# Fitting a nanobody to the strand and helices of YdeA

An exposed, leucine-rich strand lies among helices that mix greasy side chains with charged ones. A binder for this site has to cover nonpolar surface and pair with backbone groups without stranding a charge away from water. The target is the putative protease YdeA from Clostridium, possibly just one domain of it, and the binder is a 126-residue nanobody. Every structure and every effect described here comes from computation, not measurement.

Target sequence: MKKEILVFIFDGYADWESAYICSELNGAETDYIVKTISIDKEPKVSMGGFRIIPDYSVIDHPKNFEMLLLIGGYAWSEQKNNAIKPVVEHAVQNHIHSSSNL

Starting nanobody: DVQLVESGGGLVQAGGSLRLSCAASGFTFSFAAMYWGRQAPGKGREWVSGIVEIFGITAYASSVKGRFTISRDNAKNTLYLQMNNLKPEDTALYYCVKGKDLPGFPSVVVIGPFYWGQGTQVTVSS

A model of the two together, with the target as the first chain:
């Protein structure tokens, strides 16, 4: 099965970064599938005006995922986006505790 | 090529202090989220601290909070860990850690998988 990559989207996220990255990672010849995550399941509006419904929220994300990608944008420093912190901590801890990379 | 070279480890008495450094090269340091990890003898790797630019914050494992301080100097491409009030249980090989880059996207923060340095040994005697 393909490994999930979680991309954090929020109101004002940068379309151009997310669009290119997601296209490259979600290809048929990759081992990855891209899913979106946000602070809740309500639609998010990109810098370019696209409305995206997140696949996951910070409450219902899977425990196992290959990467978490944090994308820039207008409002990335907004206080409500701090709700992603537990997911960031989970990803860091999960990879550090299971990693044998050198 | 990403290179992470740790230094500043050594032998220190309990209650003492050390400052670890990590010289980084091969990537745009100012955009990277950076971390410290450690591995005690006979134990698995453990997260110690992180500095994540997108949130403008630092974070610490509960076992080191209040005693350790992560910082960075972007002009010198160097990550630091100031360790105070060291305890024998802090004895470990300490690693500088960076998330992997996505070519062409230096401003995107990637959380796992990681590049790890070679480590610097910290030994705290009782």

Residues are numbered sequentially along each chain, not by an antibody scheme. All changes are in the binder, and each mutant is compared with the parent sequence, the best design up to that point.

In the starting model, the binder's CDR3 runs along the target's strand, with Val109 and Ile111 making backbone hydrogen bonds to the target's Leu70 and Leu68. CDR1, CDR2 and the framework cover the target helix that carries Lys85, Val88 and Val92.

## The CDR2 and CDR3 loops

Do Ile54Asp, Ile57Pro and Val108Ala together make a better, worse or equivalent binder? A worse one, the model predicts. In the parent sequence, CDR2's Ile54 and Ile57 rest on the target's Trp76 and Lys85, while CDR3's Val108 meets its Glu17, Ile21 and Ile71. The mutant cannot be placed reliably. Loss of nonpolar surface is a plausible cause, but no single change can be blamed.

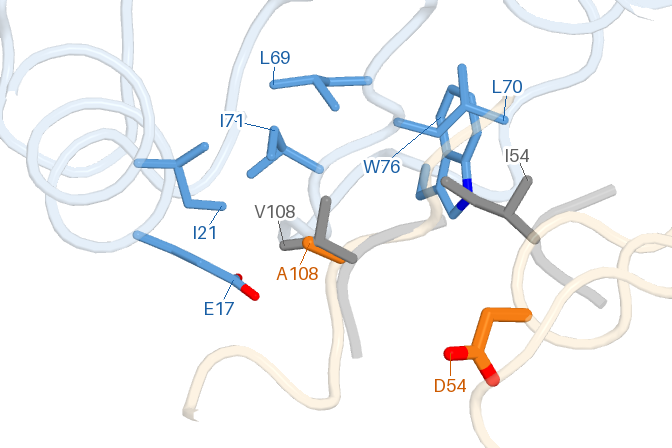
Val108Ala and Ile54Asp near the target's Glu17, Ile21, Ile71 and Trp76, with old side chains in gray, new ones in orange and target residues in blue. In every panel, a dashed line is a polar contact in that particular model; the description keeps to bonds found in a majority of the models.

Does Ile57Leu alone gain or lose affinity? Neither: predicted affinity is about the same, and the parent sequence stays. The side chain moves from the target's Lys85 to Trp76, which the binder's Ile54 gives up. The binder's Phe55 and Thr58 add backbone hydrogen bonds to Trp76 and Lys85. CDR2 seems able to rearrange around a similar greasy residue for no net return.

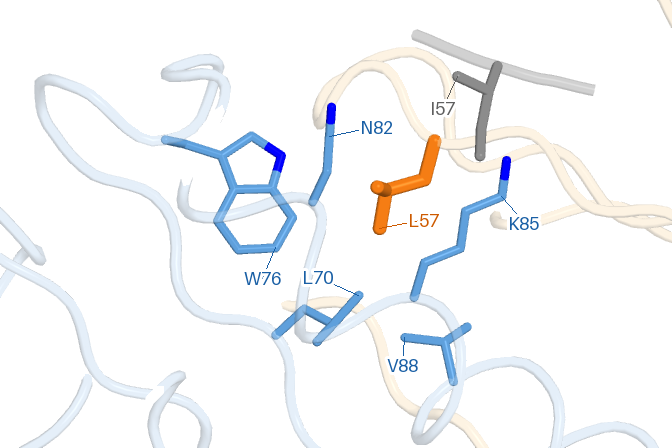
Ile57Leu with the target's Trp76, Lys85 and Val88.

Is Ile54Pro worse at binding than the parent sequence? No, it is predicted to be roughly equivalent, and it is not adopted. Isoleucine lies against the target's Trp76, whereas proline keeps no lasting contact. That pairing therefore appears to contribute little.

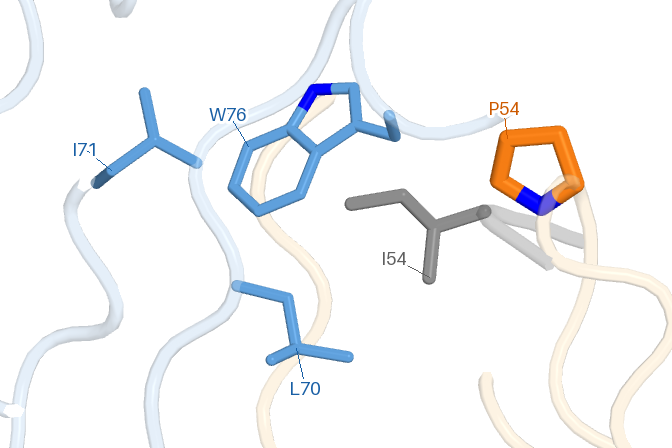
Ile54Pro with the target's Leu70, Ile71 and Trp76.

How does Phe105Leu compare: better, worse or equivalent? It is predicted to bind better and becomes the parent sequence. In CDR3, phenylalanine covers the target's Trp16, Glu17, Tyr20 and Ile21. Leucine keeps all but Trp16, and the binder's Val108 lets go of Ile21. A smaller, flexible side chain may sit more comfortably on this helix, though the contacts alone do not explain the gain.

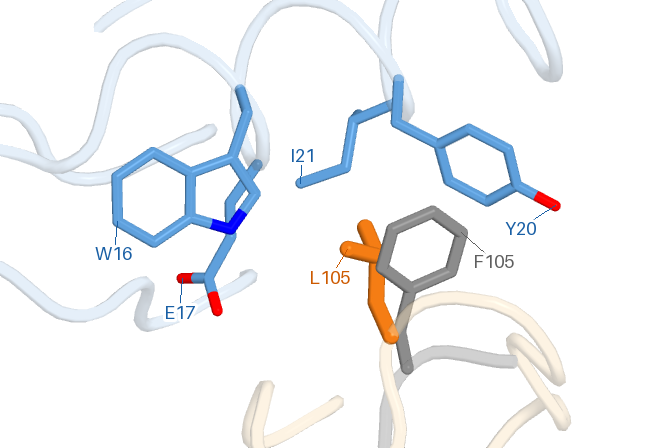
Phe105Leu with the target's Trp16, Glu17, Tyr20 and Ile21.

## The paired strand and its surroundings

Is affinity gained or lost with Gly50Glu, Val110Thr and Gly112Thr? The prediction is a large loss, so none is kept. CDR2's Gly50 grazes the target's Ile96. In CDR3, Val110 lies on the target's Met67 and Leu69, and Gly112 skims its Glu66, Met67 and His95. The mutant has no dependable docked position. Crowding at the glycines or new polarity beside greasy residues could each be responsible.

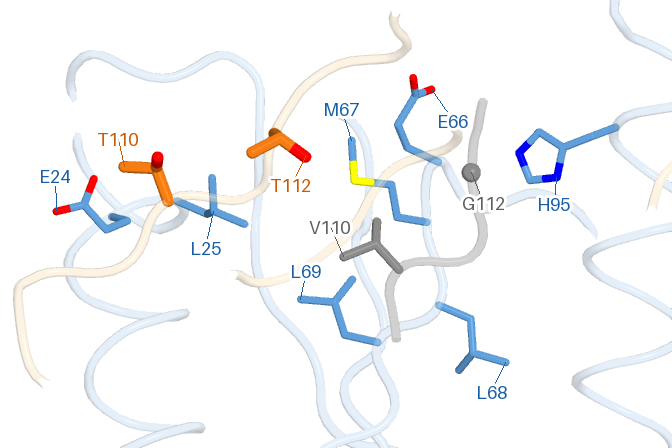
Val110Thr and Gly112Thr, overlaid on the parent's pose, with the target's Glu66, Met67, Leu69 and His95.

Does Phe114Gly bind worse than the parent sequence? No, the two are modelled as about equal, and phenylalanine stays for now. This CDR3 ring meets the target's His95 and Ile96 in the starting design but has no consistent partner in the current parent. Glycine only brushes His95. The ring seems dispensable here.

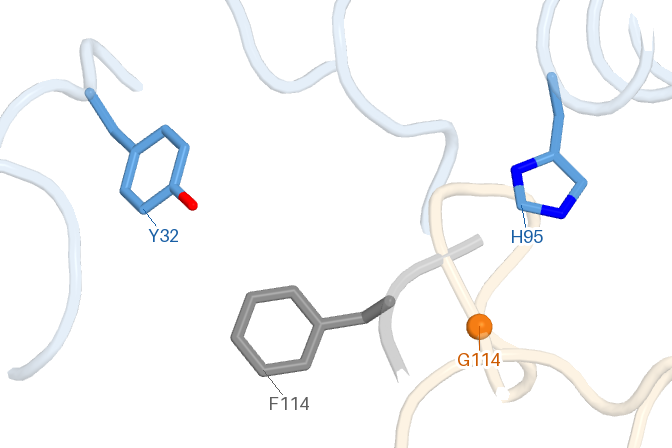
Phe114Gly with the target's Tyr32 and His95.

Is Val108Trp a better, worse or equivalent binder? It is predicted to be far worse and is discarded. Valine nestles against the target's Glu17 and Ile71, just before the paired stretch of CDR3. With tryptophan, the model finds no convincing complex. The indole is probably too large for this space and may push the strands apart.

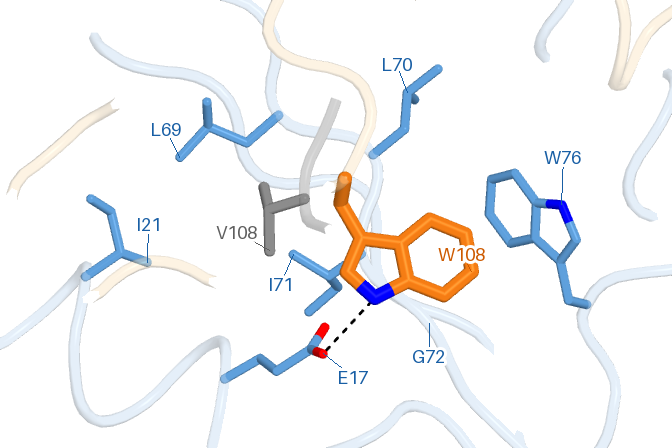
Val108Trp with the target's Glu17, Ile21, Leu70 and Ile71.

Does Ile57Asn gain or lose affinity? It loses predicted affinity, so isoleucine remains. In this parent sequence, Ile57 spans the target's Lys85, Val88 and Glu89, while the mutant's placement is uncertain. Since leucine is tolerated and the similarly sized asparagine is not, nonpolar character seems to matter. Even lysine and glutamate offer hydrocarbon stems to lean on.

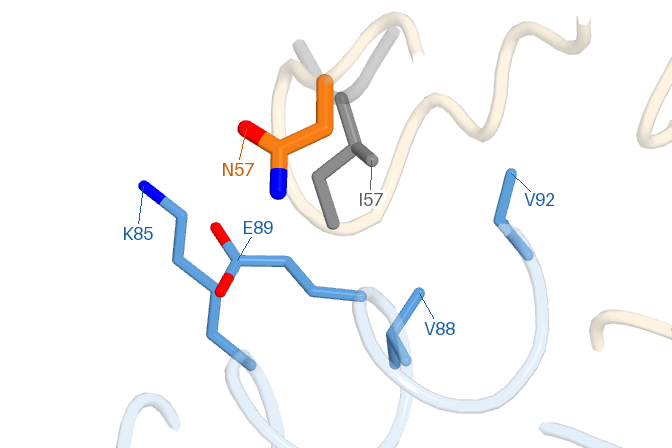
Ile57Asn, overlaid on the parent's pose, with the target's Lys85, Val88 and Glu89.

Is the mutant with Ile54Gly, Pro103Arg and Ser107Gly worse at binding? Yes, far worse by prediction, and it is dropped. Ile54 contacts the target's Trp76. In CDR3, Pro103 has no regular partner and Ser107 lightly touches the target's Glu17 and Leu70. The mutant yields no trustworthy pose. Adding two glycines and removing a proline may loosen both loops, but the effects cannot be separated.

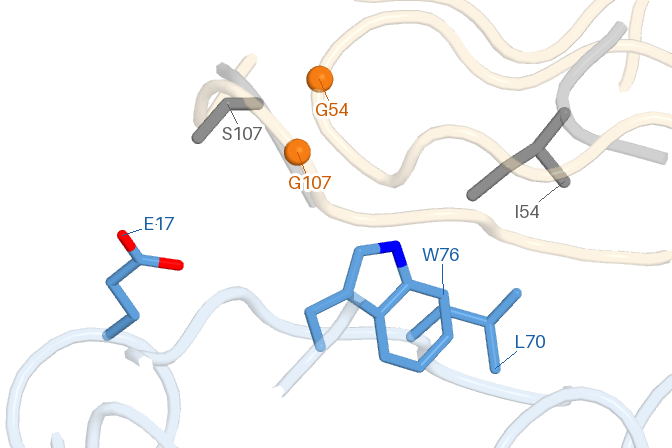
Ser107Gly and Ile54Gly with the target's Glu17, Leu70 and Trp76.

What do Ile54Lys, Ser107Arg and Phe114Gly make together: a better, worse or equivalent binder? A better one in the model, and all three enter the parent sequence. Lys54 keeps the contact with the target's Trp76 and also reaches Leu70. Arg107, like serine, only grazes the target's Glu17 and Leu70, and position 114 still has no firm partner. Phe114Gly alone is neutral, which points toward the other two changes without distinguishing them. Arginine could be drawn to Glu17, but no salt bridge is seen.

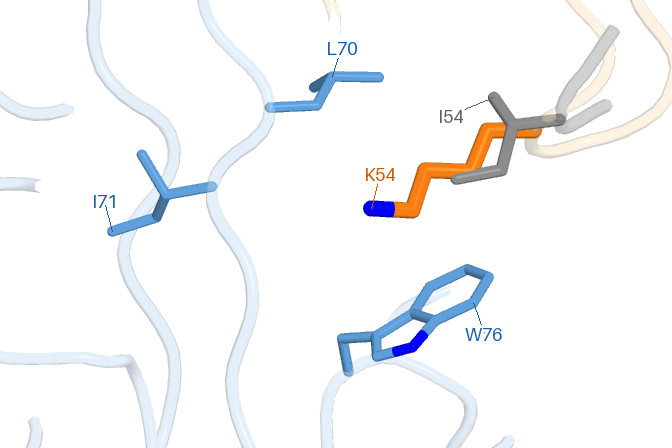
Ile54Lys with the target's Leu70, Ile71 and Trp76.

## Along the helix that carries the target's Val92

Do Glu53Asp, Val97Met and Asp101Ser gain or lose affinity? They gain predicted affinity and are carried forward together. Position 53 in CDR2 and position 101 in CDR3 have no stable target contact before or after. Met97, at the base of CDR3, just reaches the target's Ile96, where valine had no partner. The binder's Lys54 gains a hydrogen bond to the backbone of the target's Ile71, and Phe55 trades the target's Val88 for Phe8. The benefit may be indirect, through loop shape or charge, and belongs to the set as a whole.

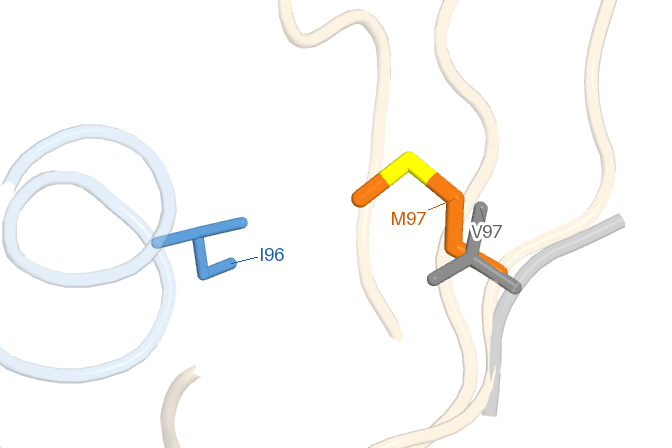
Val97Met with the target's Ile96.

Is Tyr35Phe worse at binding than the parent sequence? No, it is predicted to be better and becomes the new parent. This CDR1 ring shifts from the target's Val92 and Ile96 to Val88 and Val92. Removing the hydroxyl probably lets it settle on the valines without burying a polar group. The framework also gains, as Arg45 makes a backbone hydrogen bond with the target's His97 and Trp47 meets its Glu89. Meanwhile, the binder's Lys54 swaps its hydrogen bond to Ile71 for nonpolar contact, and both Lys54 and Phe55 leave the target's Trp76.

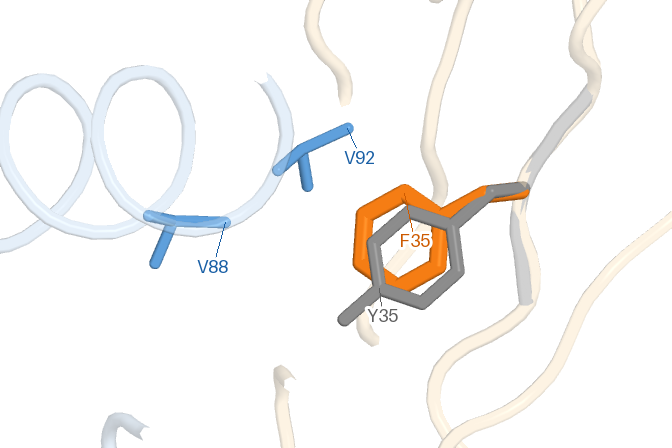
Tyr35Phe, with the old binder overlaid on the new pose, beside the target's Val88 and Val92.

Is Pro113Leu better, worse or equivalent? Predicted binding is much worse, so proline stays. Just past the paired stretch of CDR3, proline touches the target's Glu66 and His95, while leucine retains only His95. The binder's Phe35 also loses the target's Val88, and Arg45 loses its hydrogen bond to His97. Proline's rigid ring may set a bend that positions the rest of the binder.

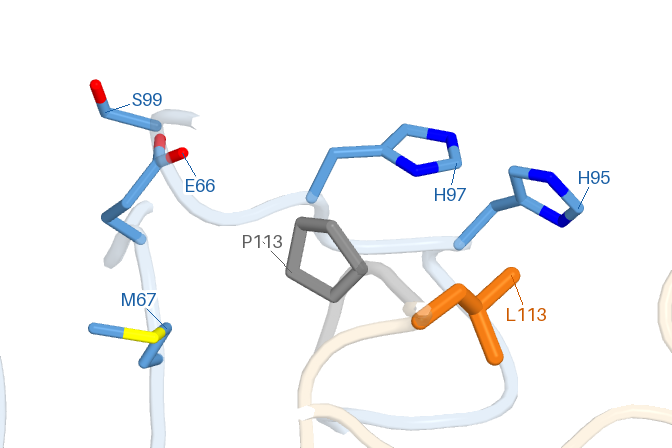
Pro113Leu with the target's Glu66, Met67, His95 and His97.

Does the combination of Phe55Leu, Pro103Thr and Gly112Ala gain or lose affinity? It loses a great deal in the prediction and is set aside. CDR2's Phe55 sits among the target's Phe8, Phe10, Leu70, Glu78 and Asn81, with a backbone hydrogen bond to Asn82. Leucine instead lies against Trp76 and Lys85 and hydrogen-bonds to the latter. Thr103 gains a backbone hydrogen bond with the target's Tyr20, and Ala112 presses on its His95, but the binder's Phe35 slips off Val88. Vacating the aromatic pocket is a likely cost, although this mutant does not isolate it.

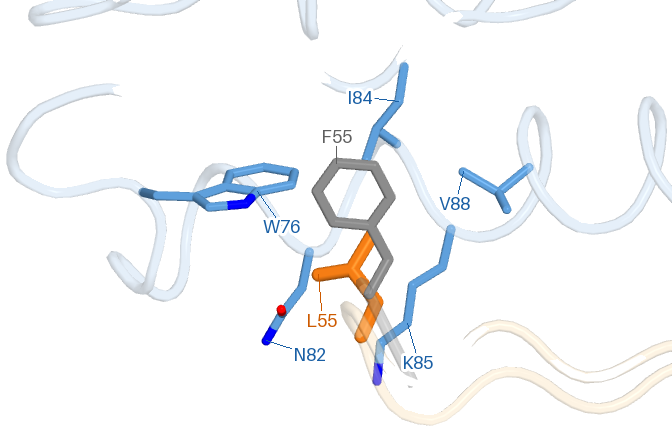
Phe55Leu, with the old binder overlaid on the new pose, beside the target's Trp76, Asn82 and Lys85.

## The CDR3 backbone and the nonpolar core

Does Gly104Pro bind worse than the parent sequence? Yes, it is expected to bind far worse, and glycine is retained. Proline makes fuller contact with the target's Tyr20, which glycine merely skims. Elsewhere, however, the binder's Phe35, Lys54 and Phe55 lose the target's Val88, Ile71 and Phe10, respectively. This part of CDR3 may need a backbone shape that proline cannot adopt.

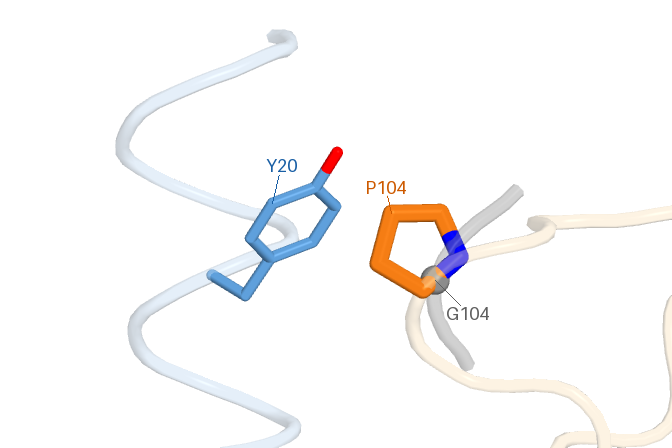
Gly104Pro with the target's Tyr20.

Does Val109Tyr give a better, worse or equivalent binder? A far worse one, as modelled, so it is not kept. Tyrosine preserves both the backbone hydrogen bond and the side-chain contact with the target's Leu70. Yet the binder's Lys54 moves from Leu70 and Ile71 to Trp76, and Phe35 loses the target's Val88. The larger ring may crowd its neighbours out even though the strand pairing survives.

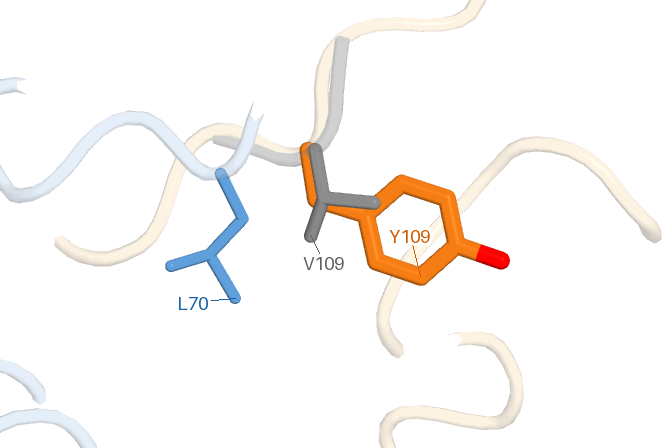
Val109Tyr with the target's Leu70.

Is affinity gained or lost with Phe35Leu, Phe55Leu and Ile57Pro? Predicted affinity falls sharply, and the parent sequence stands. Phe35 covers the target's Val88 and Val92, Phe55 fills the pocket by its Phe8 and Phe10, and Ile57 leans on its Asn82 and Lys85. The model cannot dock the mutant with confidence. Shrinking two rings while constraining CDR2 could undo this side of the interface, but each change's share is unknown.

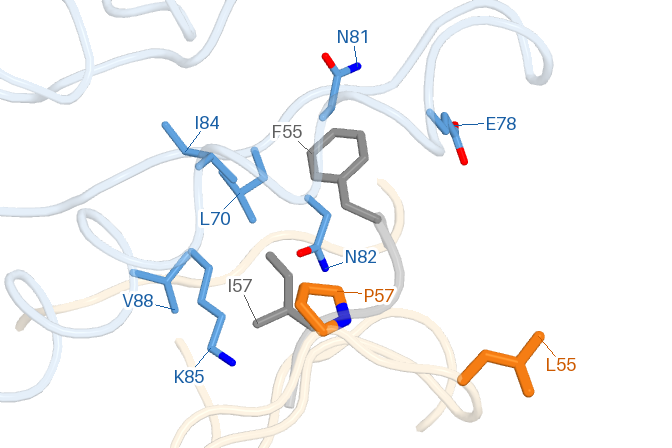
Phe55Leu and Ile57Pro, overlaid on the parent's pose, with the target's Leu70, Asn81, Asn82 and Lys85.

Is the mutant with Pro103Val, Ile111Lys and Gly112Ala worse at binding? Yes, it is predicted to be far worse and is not adopted. Pro103 and Gly112 touch the target only lightly. Ile111 pairs its backbone with the target's Leu68 and buries its side chain among Leu68, Leu70, Val88 and Ala91. No reliable complex emerges for the mutant. A charge in that greasy hollow is the natural suspect, though the other two changes may contribute.

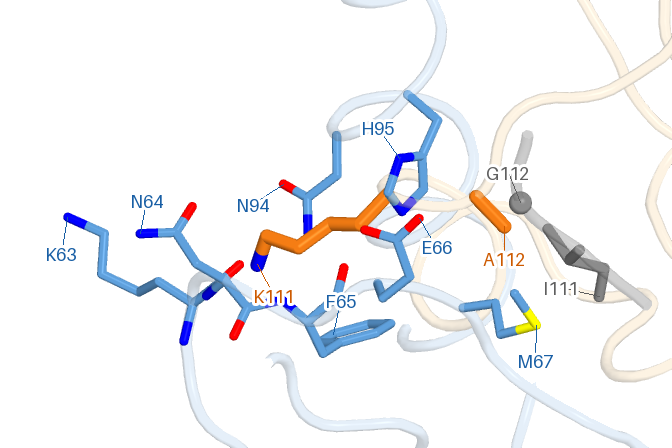
Ile111Lys and Gly112Ala, overlaid on the parent's pose, with the target's Glu66, Met67 and His95.

## What this target asks of a binder

The best design carries Tyr35Phe, Glu53Asp, Ile54Lys, Val97Met, Asp101Ser, Phe105Leu, Ser107Arg and Phe114Gly. It is predicted to bind far better than the starting nanobody, and the model is confident of its interface.

Final sequence: DVQLVESGGGLVQAGGSLRLSCAASGFTFSFAAMFWGRQAPGKGREWVSGIVDKFGITAYASSVKGRFTISRDNAKNTLYLQMNNLKPEDTALYYCMKGKSLPGLPRVVVIGPGYWGQGTQVTVSS

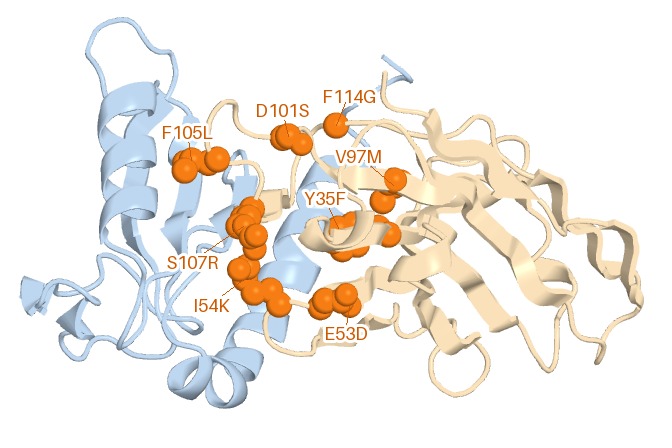
The whole final complex, with the target in pale blue, the binder in pale orange and side chains that differ from the start as orange spheres.

The predictions favor a CDR3 strand whose Val109 and Ile111 pair with the backbone of the target's Leu70 and Leu68. Compact, nonpolar side chains suit binder positions 108 to 111. Leucine is preferred to phenylalanine at 105, against the target's Tyr20 and Ile21, and Gly104 and Pro113 appear to shape the loop on either side.

On the neighbouring helix, the models favor phenylalanine over tyrosine at binder position 35, over the target's Val88 and Val92, with the framework's Trp47 and Arg45 alongside. In CDR2, they support isoleucine or leucine at 57 and, less directly, Phe55 in the pocket by the target's Phe8 and Phe10. Position 114 tolerates losing its side chain, and 54 tolerates proline. Lys54, Arg107, Asp53, Met97 and Ser101 have support only as members of groups.

The predictions argue against large aromatic rings at binder positions 108 and 109, asparagine at 57, proline at 104 and leucine at 113. With less certainty, because these changes come only in combinations, they also disfavor polar or charged residues at 110 and 111 and added bulk at Gly50 and Gly112.